# Shaping a minibinder for a Kocuria protein

The target is a Kocuria protein containing a putative pyridoxamine 5'-phosphate oxidase domain.

Target sequence: MAGMTAENPYRDLTRDEMWQLLDDEPFGRLAVQAGGFVDIFPVNFVVHGKKLWFRTAPGSKLAALTVNDQVAFEADHRDEDRLRVSSVVLQGRARRVDDAQERELAESLGLRTWVRSFKPVFVVIEPDQIHGRSFPVGPADDSEDDDQD

Starting binder, 94 residues: SPLERLEGKDFDKMTLDEIIAFLKEILRAMIAQIPSQRAYLKAYFEMVKMSEKLLKEAEESTELSEEEVEQHKANIRYELTEIQRTLIRIARAQ

The site centres on the target's A57–G59 loop and the helical stretch from S60 to V67, flanked by loops at A34–F37 and R116–P120. The binder covers it with helix 3, which supplies mostly nonpolar side chains, and the more polar helix 4. Every structure here is computed, and every gain, loss or tie is an estimate rather than a measurement. Each round is compared with the working design, the best so far.

## Round 1

What does M47I/R89Q do to the starting binder?

Prediction: The pair is computed to be unfavorable. On helix 3, M47 lies against target P58, G59, L62 and A63, whereas the shorter, branched isoleucine reaches only G59 and A63. On helix 4, the uncharged Q89 still meets target F37 but gives up the salt bridge to D39. Either change could be responsible, and neither is kept.

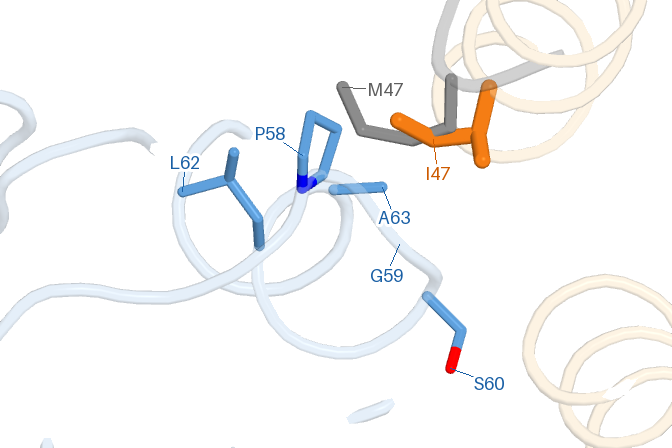
M47I, with the old side chain gray, the new one orange, and target P58, G59, S60, L62 and A63 blue. Each close-up shows one of several predicted models, with close polar atoms joined by dashes; the discussion ignores those that don't recur across predictions.

## Round 2

How does E82D/I90L, on helix 4, compare?

Prediction: It is superior by the score and becomes the working design. Binder E82 had a backbone hydrogen bond with target S60, and the shorter D82 also bonds to that serine. L90, like isoleucine, only grazes target F37, which binder A93 now contacts. A shorter acid may fit better beside S60, though the two substitutions cannot be separated.

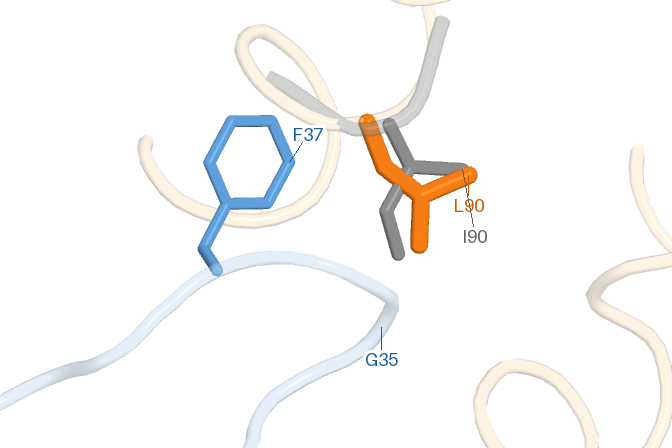
I90L beside target G35 and F37.

## Round 3

What follows from Y40H/S51Y on helix 3?

Prediction: A large predicted loss, so the pair is dropped. H40 trades tyrosine's contact with target G35 for A63, and binder Q37 loses G35 too. Y51 presses against target P58 and hydrogen-bonds to its backbone, while binder L54 loses that proline. A large ring in place of serine may crowd the interface despite its new bond, but histidine could also contribute.

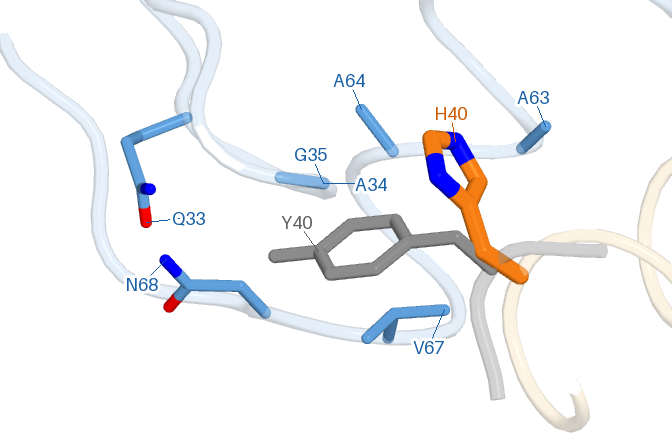
Y40H among target A34, G35, A63 and V67.

## Round 4

And what about Y40S alone?

Prediction: The score is essentially unchanged, and tyrosine stays. Serine hardly reaches target A34, G35 and V67, against which the ring rested, so that packing appears dispensable. This shifts suspicion in round 3 toward S51Y, without clearing histidine.

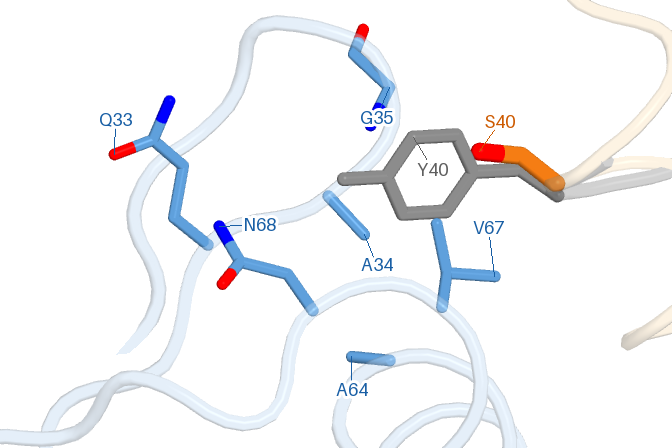
Y40S near target A34, G35 and V67.

## Round 5

How does helix 3 take Y44W/M50L?

Prediction: The variant underperforms in silico and is set aside. W44 gains target A34 and a hydrogen bond to the S60 backbone, but loses tyrosine's contact with A63. L50 meets target P58 as methionine did. Binder M47 loses target L62, and binder L54 loses target P58, hinting that the larger ring disturbs how the helix sits, though L50 may share the blame.

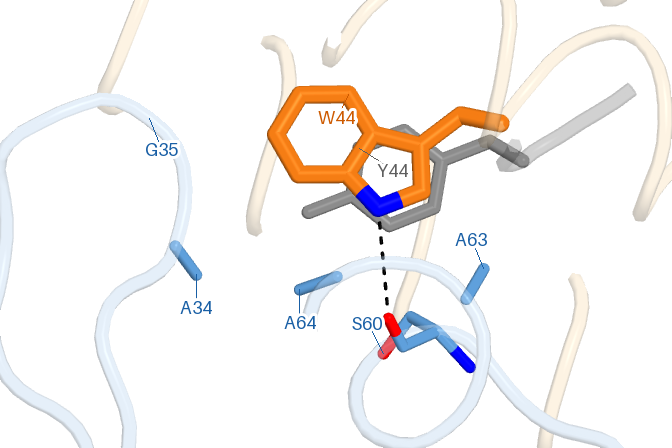
Y44W with target A34, S60 and A63.

## Round 6

Does A39I/Q71V make a difference?

Prediction: It is computed to be neutral and is not adopted. On helix 3, I39 touches target V67 just as alanine did. On helix 4, the shorter V71 largely withdraws from target V115. Either both changes matter little or they cancel.

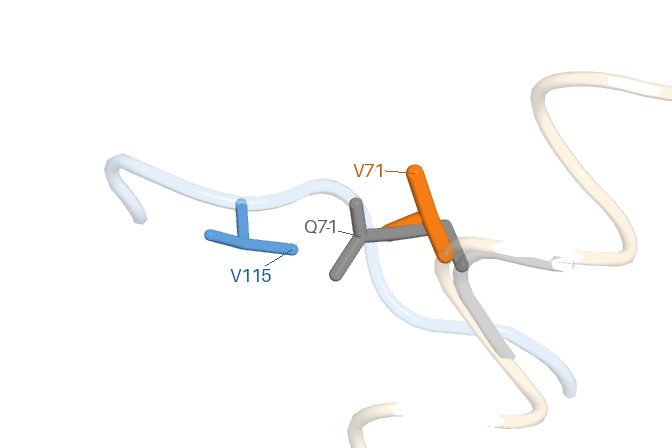
Q71V next to target V115.

## Round 7

What happens with H72R/L90E on helix 4?

Prediction: The pair is predicted to improve binding and is carried forward. R72 keeps histidine's contact with target F118 but not S117, while E90 only brushes target A34 and G35. These direct contacts do not explain the gain. Elsewhere, binder L54, Q71 and T86 pick up packing with target P120, R116 and S60, respectively, so the benefit may come from a small resettling of the binder.

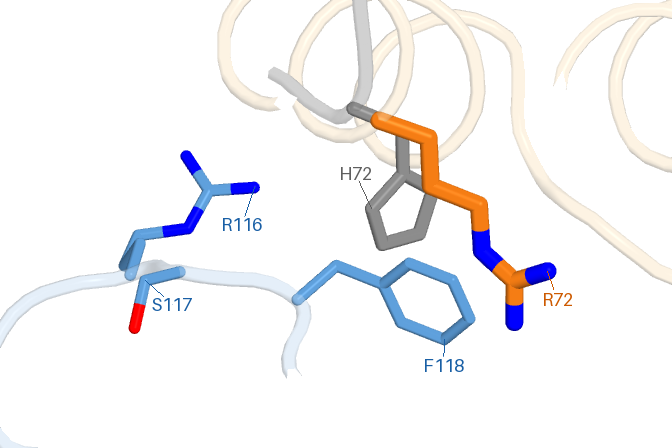
H72R alongside target R116, S117 and F118.

## Round 8

How does D82R/I83L fare on the same helix?

Prediction: It is inferior by the score and is discarded. R82 loses aspartate's hydrogen bond to target S60 and merely skims F41. L83 has no stable partner, whereas isoleucine rested on target G59. Both substitutions remove contacts at the centre of the site, which plausibly accounts for the result.

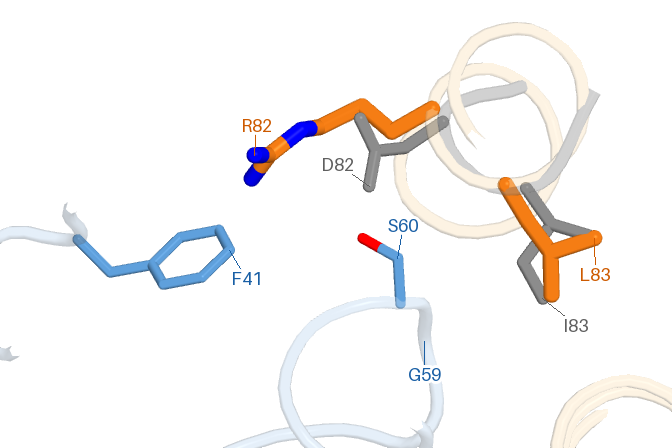
D82R/I83L with target F41, G59 and S60.

## Round 9

What does the charge reversal E63K do?

Prediction: Binding is expected to stay about the same, and glutamate remains. Binder position 63 lies in a loop, where neither side chain makes lasting contact with the target, so its charge probably has little to act on.

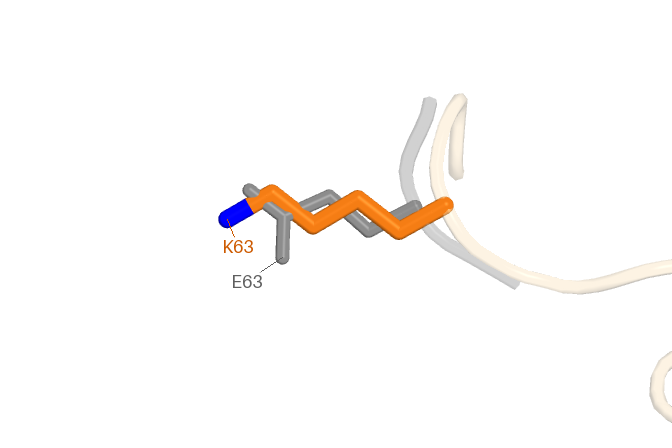
E63K, with no target residue near enough to draw.

## Round 10

Where does L54F/E79Q leave the design?

Prediction: About level in silico, so the working design stands. On helix 3, F54 adds target F118 to leucine's contacts with P58 and P120. On helix 4, Q79 still lies along target A57–G59 but lacks glutamate's salt bridge to K61. Extra packing might offset the lost charge pair, or both effects might be small.

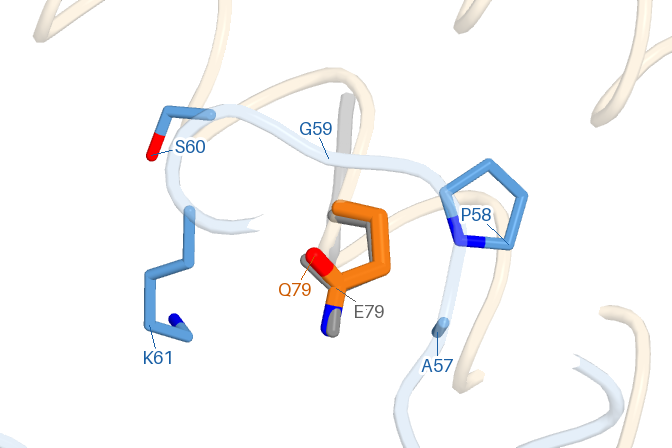
E79Q beside target A57, P58, G59 and K61.

## Round 11

What is the effect of M50A/E79P?

Prediction: It is computed to be strongly unfavorable and is rejected. A50 still meets target P58, though with less side chain to offer. P79 loses the salt bridge to target K61 and most of the packing along A57–G59. Proline also lacks the backbone NH needed for helical hydrogen bonding, so it may distort helix 4.

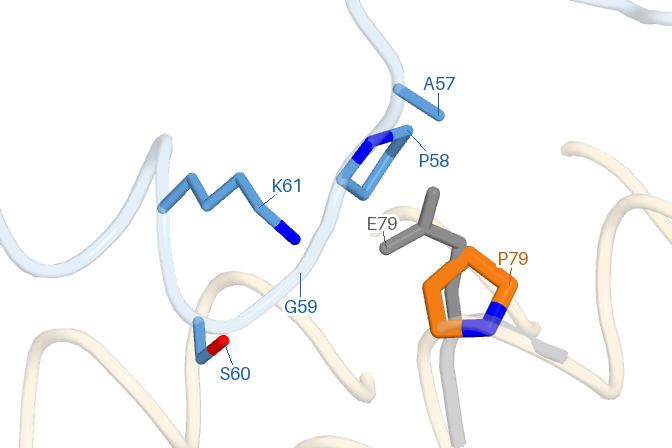
E79P with target residues A57 through K61.

## Round 12

How does A43I/Q71D compare?

Prediction: Neither a gain nor a loss is predicted, and the pair is not retained. On helix 3, I43 extends alanine's contact with target A63 to T66 and V67. D71 forms a salt bridge with target R116 in place of glutamine's hydrogen bond to its backbone. Binder Y40, meanwhile, loses target A34. Added contacts need not add up to a better design.

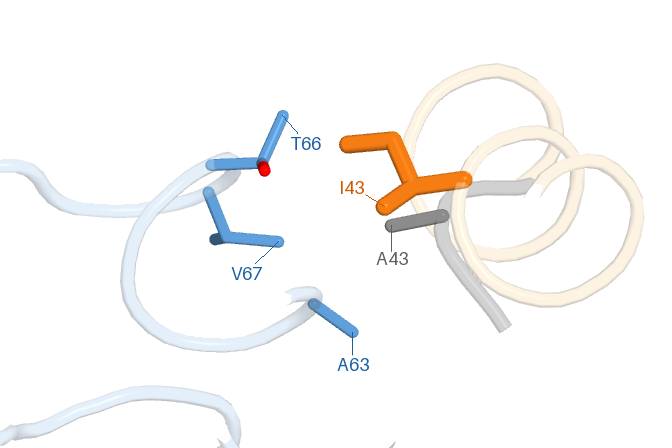
A43I facing target A63, T66 and V67.

## Round 13

What comes of placing two tyrosines on helix 4, R72Y/D82Y?

Prediction: They are predicted to impair binding, so neither stays. Y72 spreads over target R116, S117 and F118, where arginine met only F118. Y82 lies against target F41 and S60 but lacks aspartate's hydrogen bond, and binder T86 loses its packing on that serine. As in round 8, losing the bond to S60 may matter, although position 82 again changes in company.

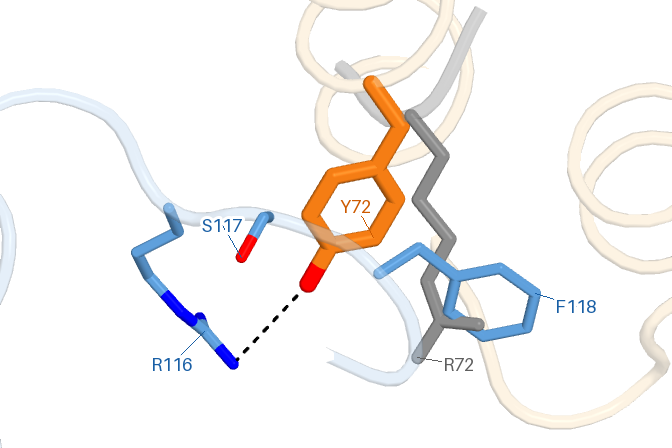
R72Y by target R116, S117 and F118.

## Round 14

Does the conservative substitution E63D matter?

Prediction: It roughly ties with the working design by the score and is not taken up. Like glutamate and lysine, aspartate in this binder loop finds no regular partner on the target.

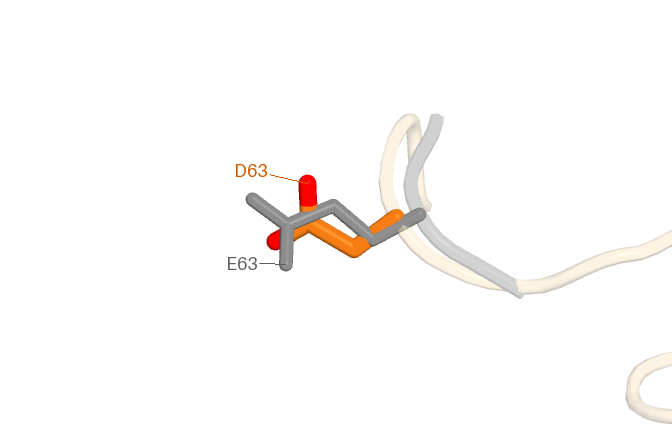
E63D, with no target residue within drawing range.

## Round 15

What does E79P do by itself?

Prediction: This is a predicted loss, and E79 stays. Proline again gives up the salt bridge to target K61 and most contact with A57–G59. Since glutamine was tolerated alongside L54F, lost packing or helix strain seems a likelier cause than charge alone. Round 11 fell further from the same working design, suggesting that M50A added harm there.

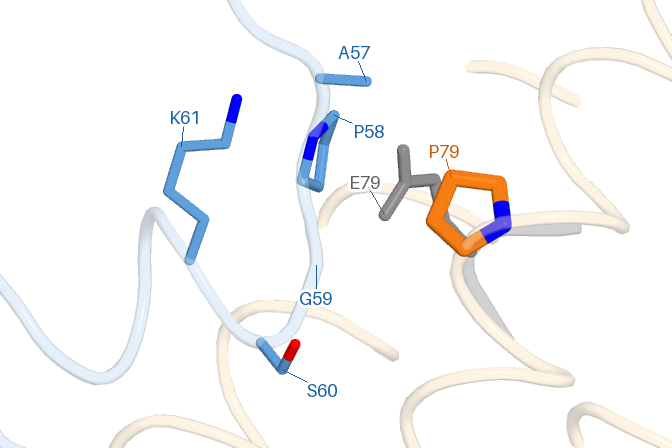
E79P near target A57, P58, G59 and K61.

## Round 16

What if Y44F removes a hydroxyl from helix 3?

Prediction: The variant outperforms the working design in silico and replaces it. F44 rests on target S60 and A63 as tyrosine did. Nearby, binder Y40 gains target A63 and A64, and binder A43 gains target T66. A smaller, wholly nonpolar ring may let the helix settle closer, which would also fit the loss seen with the tryptophan-containing pair.

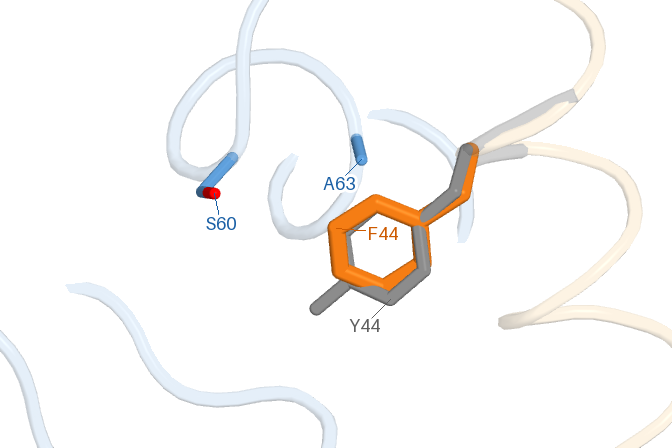
Y44F against target S60 and A63.

## The resulting design

The best design carries Y44F/H72R/E82D/I90E, with position 90 having passed through leucine. It is far superior to the start by the score, and its interface is predicted with confidence.

Final sequence: SPLERLEGKDFDKMTLDEIIAFLKEILRAMIAQIPSQRAYLKAFFEMVKMSEKLLKEAEESTELSEEEVEQRKANIRYELTDIQRTLIREARAQ

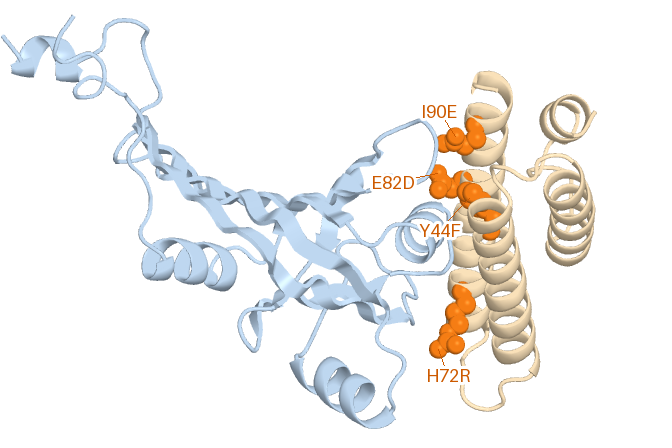
The whole final complex, with the target pale blue, the binder pale orange and the side chains that differ from the start as orange spheres.

## What this target wants from a binder

On binder helix 3, the predictions favor a nonpolar face over target P58–V67. Phenylalanine at 44, against target S60 and A63, is the only gain traced to a single substitution. Binder M47, M50 and L54 surround target P58, and the flexible methionines seem worth keeping, though they were replaced only in pairs.

On helix 4, the favored arrangement places binder E79 by target A57, I83 on target G59, and the short polar D82 and T86 within hydrogen-bonding reach of target S60. Binder R89 pairs with target D39. Arginine at 72 and glutamate at 90 are favored together, the first resting on target F118 and the second ending up against G35 and F37, hydrogen-bonded to the G36 backbone.

The predictions argue against proline at binder position 79 and, on the weaker evidence of paired substitutions, against tryptophan at 44, bulky residues at 51 or 82, and removing the charge at 89. Binder positions 39, 43, 63 and 71 appear tolerant, and 40 accepts serine. Overall, the predictions favor a close fit around target P58–A63 over larger side chains that simply touch more.